Biochemist: The target is a YlbF family regulator from Alicyclobacillus, possibly just one domain of it: MNPYDKARELAQSIQSSEVARRLKDTKERIEQDSSTLAVLQEYRYREWELQTKLVDGQELTEAERESIDKLRNMVQSNPDIAVYLEAERQLTVMLMDIQDILSQTMDEFVFSHPGETDTAELD

The starting design is an 86-residue minibinder: MSREEKEERAVERILELSRELIELMEREKDPLVLFVEASRKGREVIRLLKKYAPDNEEVQQNADYFLGLFAEAMEKVFELAEEEER

A model of the two together, with the target as the first chain:
């Protein structure tokens, strides 16, 4: 069996997973309610903006912190959004684990940039 | 080190990995090297997410941001691979 056939089988397995079903179901319910969809979209935009500032080394103002805290509460209190975001995270972790398996076959063939630090001390 | 200190260090590490991924995407022109090096950073983020995130929203939020950057890196891998075919 060639790798492309195995990749198609893997894609089918992912599509049939419980996580994928939850993601699809909640996405459809959110799309049917424009108010709910707008809340999710604003939350994603603001969260991205906030994290970009943190990565750049900037601090949030008190107003910015209060604003995102309100959006986080709205998102967490909406059952469809909360399930959707958790399912999305779980699916992303699954995909990253699969991609890690694939990338390990190529580890020995590439040159790495020096200075990468393992987080073994956090264990 | 206490659990709280480890969680703070995990957040700091994920932020560092996000900065490193941004720099990698800007500088790396070999799609295979970009793919492998981004994946190594992702492995570390996922390990931290699995270990600390169920109890820590800050770890979750920083990891989610990294995963968005990772998606951008994979798009760039495809773009660089297409350029090599030309």

Where do they meet?

Structural biologist: The binder's three helices lie against a mostly helical site. It includes the target's stretch from Glu47 to Val55, a longer one from Arg89 to Asp107, and the tail beyond. All structures and outcomes here come from computational prediction, not measurement.

Biochemist: Suppose I'm deciding whether to order L15I. Does it bind better or worse than the starting design?

Structural biologist: Neither, it's predicted to be about the same. Leu15, on the binder's first helix, rests against the target's Leu54 and Val55. Isoleucine reaches only Val55, which apparently suffices, but the leucine stays.

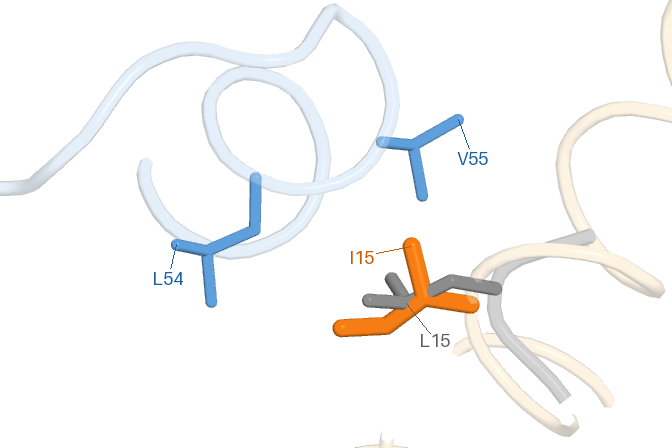
L15I beside the target's Leu54 and Val55, with the old side chain gray, the new one orange and target residues blue. Throughout, dashed lines are the polar contacts of just the one model drawn; the text counts only contacts that most of the models share.

Biochemist: Would R19Y+L24F+G42S+K50Y be worth keeping?

Structural biologist: No, predicted binding declines sharply. The binder's Arg19 hydrogen-bonds to the backbone of the target's Val55, and its Lys50 pairs with the target's Asp97. Its Gly42 only grazes the target, and Leu24 has no steady contact. Losing those polar links could matter, but the variant can't be placed reliably, and no single edit can be blamed.

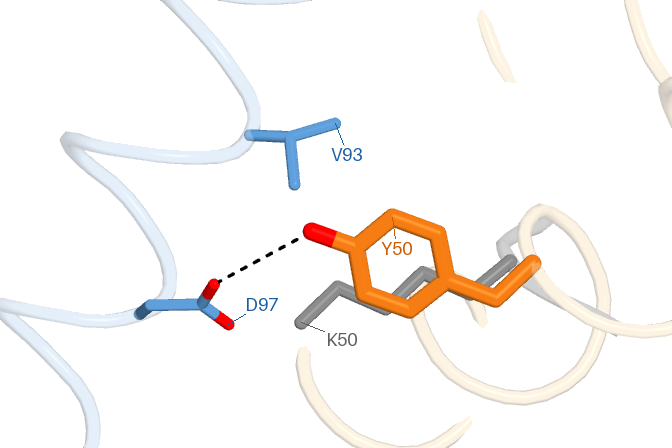
K50Y with the target's Val93 and Asp97.

Biochemist: Is R13I+K51R a stronger binder?

Structural biologist: No, it's modelled as equivalent. Neither original residue holds the target steadily. The new Ile13 lies against the target's Thr119 and Leu122, while Arg51 bonds to that leucine's backbone and pairs with Asp123. These partners are at the chain's end, where mobility may limit their value. Neither edit is kept.

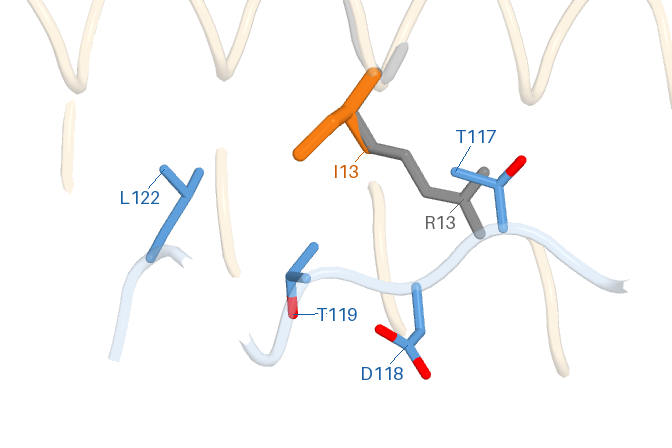
R13I with the target's Thr117, Thr119 and Leu122.

Biochemist: Up, down or flat after E37D?

Structural biologist: Flat, by prediction. Glu37, on the binder's second helix, hydrogen-bonds to the target's Ser112 and sits near the like-charged Glu116. The shorter aspartate loses the bond and remains near that charge, so the bond seems dispensable. Glutamate stays.

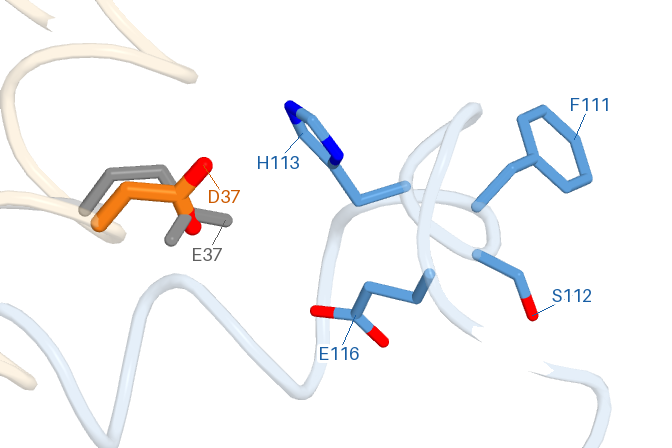
E37D with the target's Ser112, His113 and Glu116.

Biochemist: If I ordered S18Q+S39M+R40N, should I expect better or worse binding?

Structural biologist: Far worse, with no dependable predicted arrangement. The binder's Ser18 touches the target's Val55, its Ser39 brushes Gln99 and Ser103, and its Arg40 pairs with Asp107 and bonds to Ser112. Asparagine can't form that salt bridge, and the longer replacements for the serines might crowd the interface. Those causes can't be separated, and the variant is dropped.

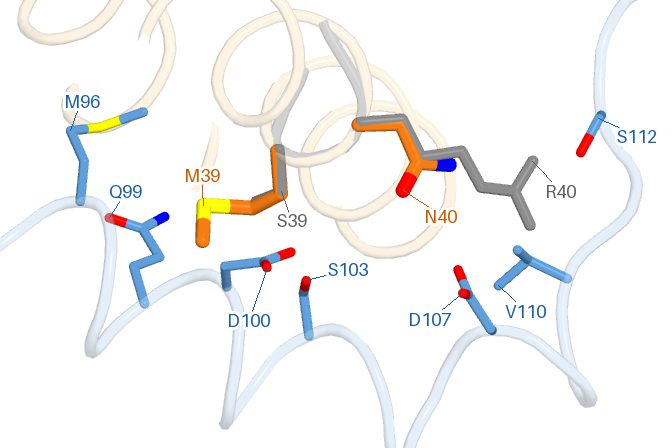
S39M+R40N laid onto the earlier design's pose, with the target's Gln99, Ser103, Asp107 and Ser112.

Biochemist: Is R47N+E72N worth adopting?

Structural biologist: Not especially; computed binding barely changes. The binder's position 47 has no steady partner before or after, and its Asn72 just skims the target's Trp48. Its Met74 now meets the target's Gln99, without evident benefit. We leave both edits behind.

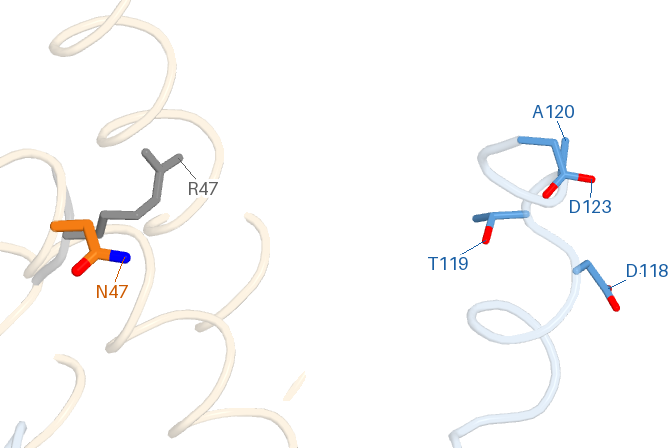
R47N near the target's Asp118, Thr119 and Asp123.

Biochemist: Does E44S make a stronger binder?

Structural biologist: No, an equivalent one in the prediction. The binder's Glu44 has no lasting contact, and serine only brushes the target's Thr119. The binder's Leu48 and Lys51 also pick up the target's Leu122, but again extra contact with the tail brings no gain. The starting design stands.

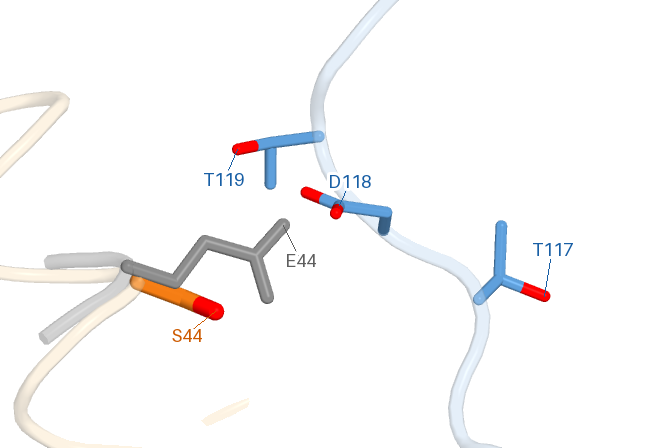
E44S with the target's Thr117, Asp118 and Thr119.

Biochemist: Up, down or flat after F35W?

Structural biologist: Predicted binding goes up. Phe35, on the binder's second helix, lies against the target's Gln99 and Ser103. Tryptophan keeps those and extends to Leu102 and Met106. The larger ring probably buries more nonpolar surface, even though the binder's Val36 slips off the target's Val110. This becomes the best design so far.

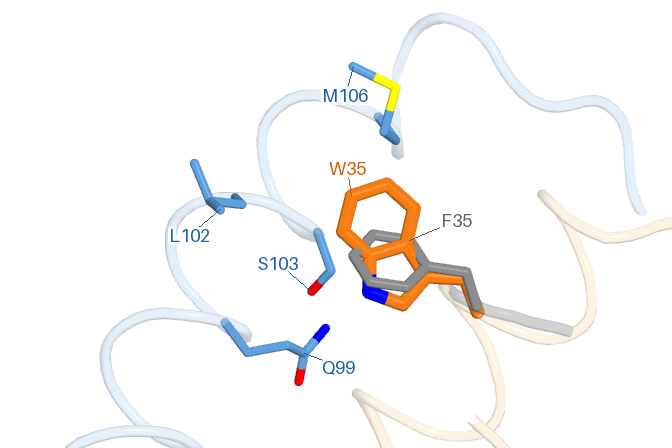
F35W with the target's Gln99, Leu102, Ser103 and Met106.

Biochemist: Would ordering E57A get me better or worse binding than that?

Structural biologist: Neither, it's expected to be about the same. Glu57, on the binder's third helix, hydrogen-bonds to the target's Gln76, and alanine gives that up. Water may satisfy these polar groups nearly as well as they satisfy each other. The edit isn't carried forward.

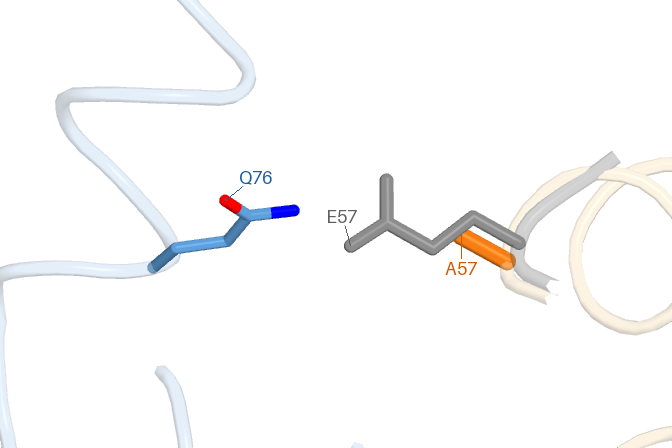
E57A with the target's Gln76.

Biochemist: Would I46V+L67M be worth keeping?

Structural biologist: Yes, modelled binding improves. The binder's Ile46 covers the target's Val93 and Met96, while the smaller valine touches only Met96. On the third helix, Met67 meets the target's Thr92 and Met96, just as leucine does. A flexible methionine beside a smaller neighbour may fit better, and the binder's Val36 regains the target's Val110, but the contacts don't settle the cause. Both edits are kept.

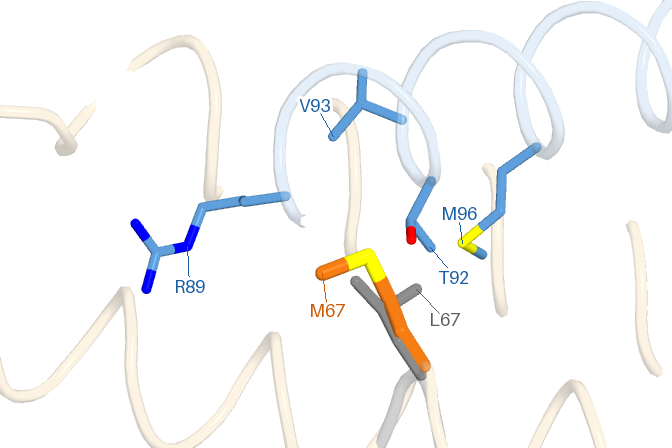
L67M with the target's Arg89, Thr92, Val93 and Met96.

Biochemist: Is E37R stronger than the best design so far?

Structural biologist: No, the two are computed to be equivalent. Arginine turns the like-charge encounter with the target's Glu116 into a salt bridge and leans on His113, though the binder's Arg47 loses its pairing with the target's Asp123. With glutamate, aspartate and arginine all faring alike, charge here seems to matter little. Glutamate stays.

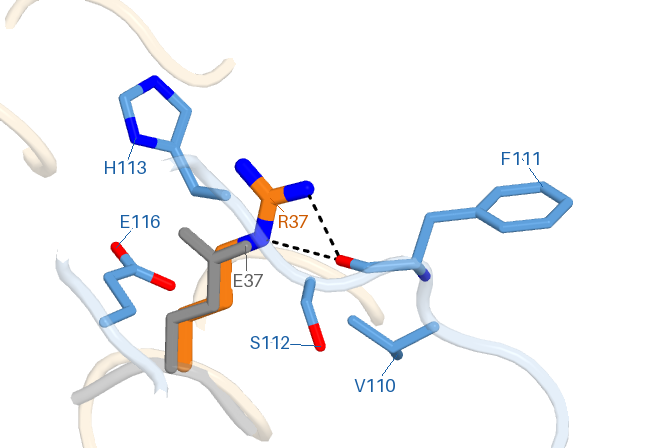
E37R with the target's Val110, His113 and Glu116.

Biochemist: And after R19K: up, down or flat?

Structural biologist: The prediction is flat. The binder's Arg19 lies against the target's Val55 and bonds to its backbone, whereas lysine hardly reaches it. So that bond doesn't look essential, at least while the charge remains. Arginine is retained.

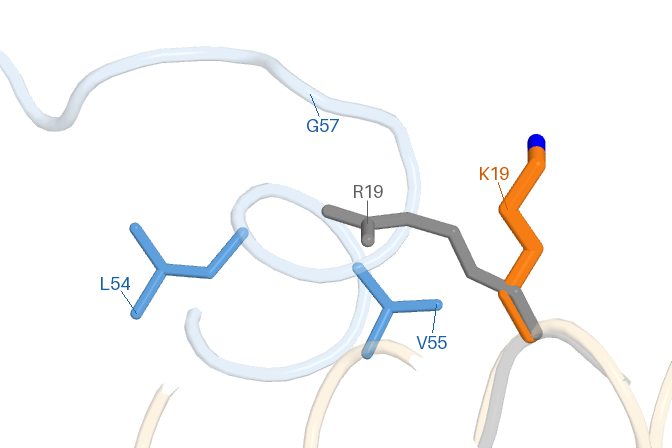
R19K with the target's Leu54, Val55 and Gly57.

Biochemist: I'm considering an order for D64K. Better or worse?

Structural biologist: Worse; predicted binding drops. Asp64, on the binder's third helix, forms a salt bridge with the target's Arg89. Lysine pairs with the target's Glu88 instead, but comes close to its positive Arg44. The binder's Leu49 also loses the target's Arg89, among other shifts. An acid probably suits this spot between arginines, so aspartate stays.

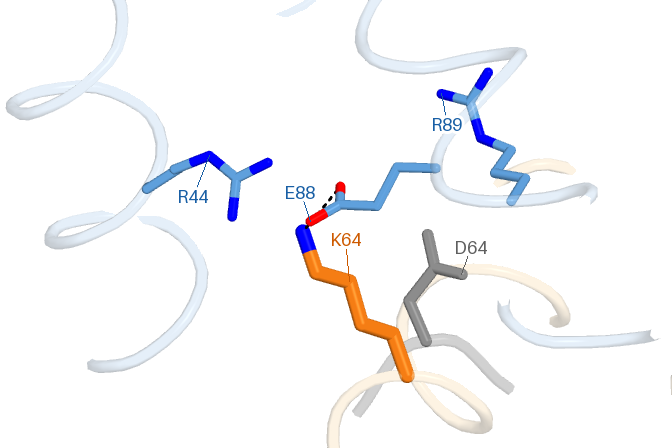
D64K with the target's Arg44, Glu88 and Arg89.

Biochemist: Is there reason to adopt L32V?

Structural biologist: Not especially; expected binding barely moves. Leu32, early in the binder's second helix, touches the target's Met106 and Val110. Valine keeps only Met106, and some contacts with the tail fall away. This edge seems to tolerate a smaller nonpolar residue, but we keep leucine.

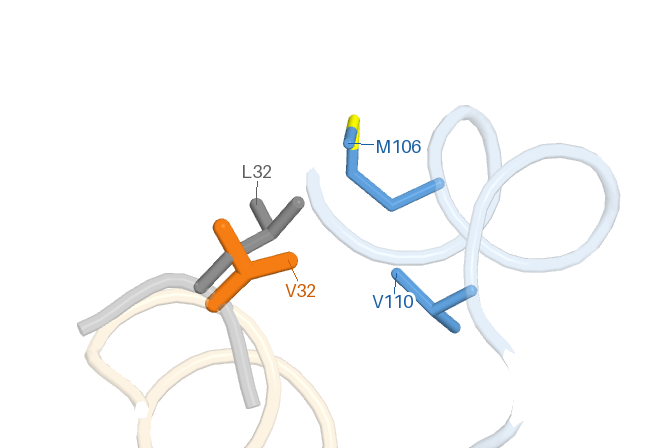
L32V with the target's Met106 and Val110.

Biochemist: Is S39V a stronger binder than the best design so far?

Structural biologist: Yes, it's predicted to be stronger. The binder's Ser39 scarcely reaches the target's Gln99, Asp100 and Ser103, while valine sits snugly against them. Polar residues still offer carbon surfaces, and valine plausibly fills a small gap there. The longer methionine appeared only alongside other edits, so the size limit is uncertain. Valine is kept.

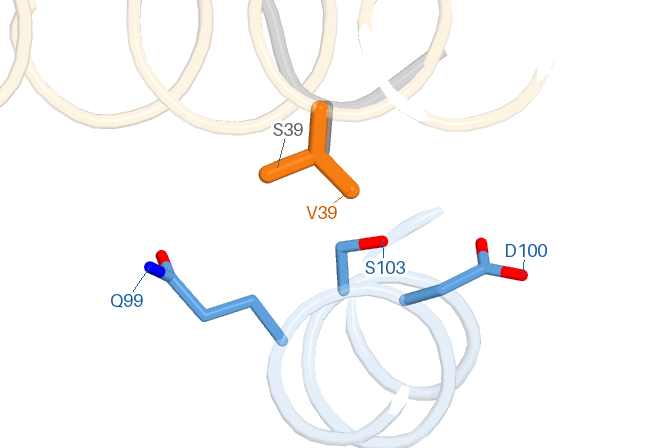
S39V with the target's Gln99, Asp100 and Ser103.

Biochemist: Up, down or flat after V11Q+K50R+Q61A+F70Y?

Structural biologist: Up, as modelled. The binder's position 11 stays clear of the target, and its Arg50 preserves the salt bridge to the target's Asp97. Ala61 still touches the target's Glu47 but gives up glutamine's bond to Arg72, while Tyr70 keeps Met96 and loses Gln99. Meanwhile, the binder's Glu58 gains salt bridges to the target's Arg65 and Arg72, perhaps because alanine makes room. No edit can be credited alone, and all four go forward.

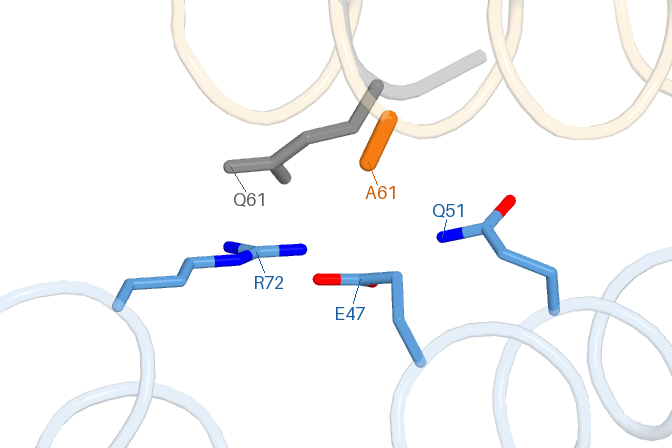
Q61A with the target's Glu47, Gln51 and Arg72.

Biochemist: If I ordered V36L+N62A+E72M, would it bind better or worse?

Structural biologist: Better; computed binding improves. The binder's Leu36 keeps valine's contact with the target's Val110 and adds Ser103. Ala62 surrenders a hydrogen bond to the target's Gln51, while Met72 settles against its Trp48, which glutamate only grazes. Added nonpolar packing may outweigh the lost bond, though the individual shares are unknown. This is now the best design so far.

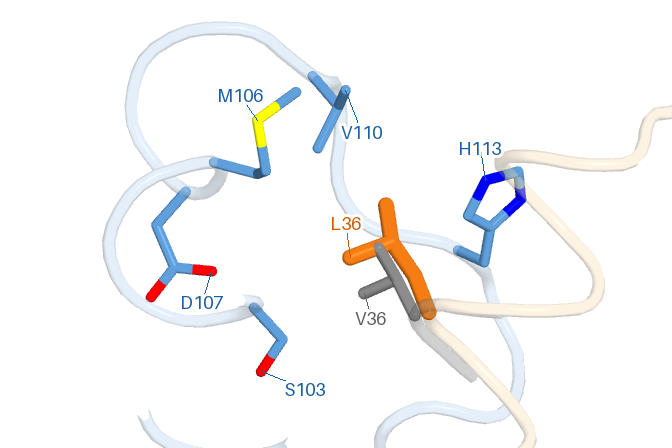
V36L with the target's Ser103, Met106 and Val110.

Biochemist: Would L15A+R19L+R50Y+L69Y be worth keeping?

Structural biologist: No, predicted binding declines. The binder's Ala15 loses the target's Leu54, and its Leu19 touches Val55 without the backbone bond. Tyr50 trades the salt bridge to the target's Asp97 for contact with Val93, and Tyr69 meets Trp48 as leucine does. The first two losses were tolerated separately, which casts suspicion on the salt bridge. But both variants with Tyr50 also remove the charge at position 19, so that remains an inference. None is kept.

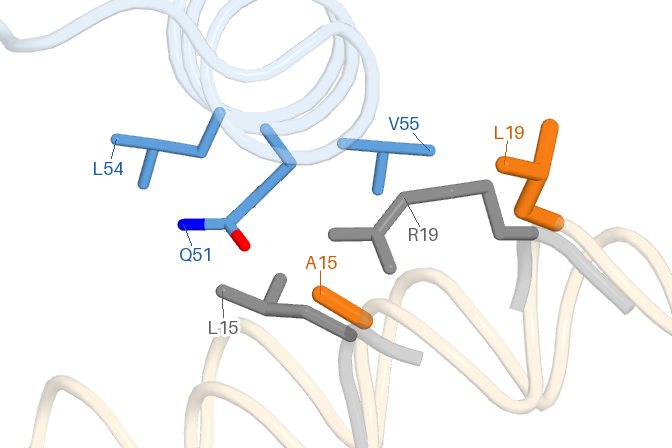
L15A+R19L with the target's Gln51, Leu54 and Val55.

Biochemist: Which design is best overall?

Structural biologist: The one carrying V11Q+F35W+V36L+S39V+I46V+K50R+Q61A+N62A+L67M+F70Y+E72M. It's predicted to bind far better than the start, with a confidently modelled interface.

Its sequence is: MSREEKEERAQERILELSRELIELMEREKDPLVLWLEAVRKGREVVRLLRKYAPDNEEVQAAADYFMGLYAMAMEKVFELAEEEER

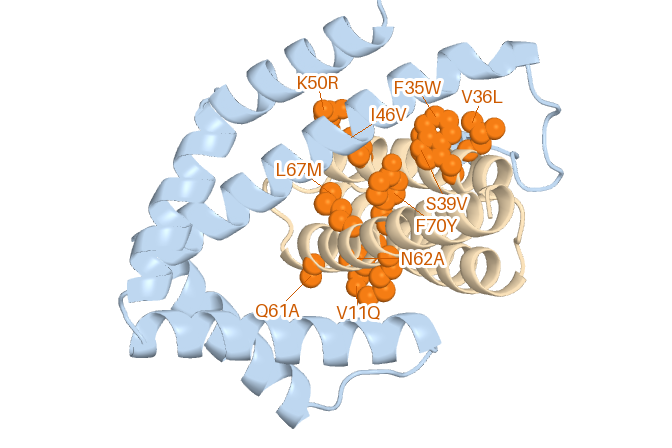
The final complex, with the target pale blue, the binder pale orange and side chains that differ from the start as orange spheres.

Biochemist: So what does this target want from a binder?

Structural biologist: The predictions favor close packing along its helices. The clearest cases are a large aromatic at binder position 35, reaching the target's Leu102 and Met106, and a compact nonpolar residue at 39. With support only from combined edits, they favor leucine at 36, valine at 46 and methionine at 67 along the same stretch, and methionine at 72 against the target's Trp48. The binder's Tyr65 also covers that tryptophan, though it is never varied.

Around this packing, they favor an acid at binder position 64, facing the target's Arg89. Positive residues at 40, 43 and 50 match the target's Asp107, Asp100 and Asp97, although none is removed in isolation.

They argue against lysine at 64 and, less certainly, against stripping the positive charges at 19, 40 and 50. Extra contacts with the target's tail offer little predicted return, so the better prospect is filling gaps against its helices while keeping the charges there matched.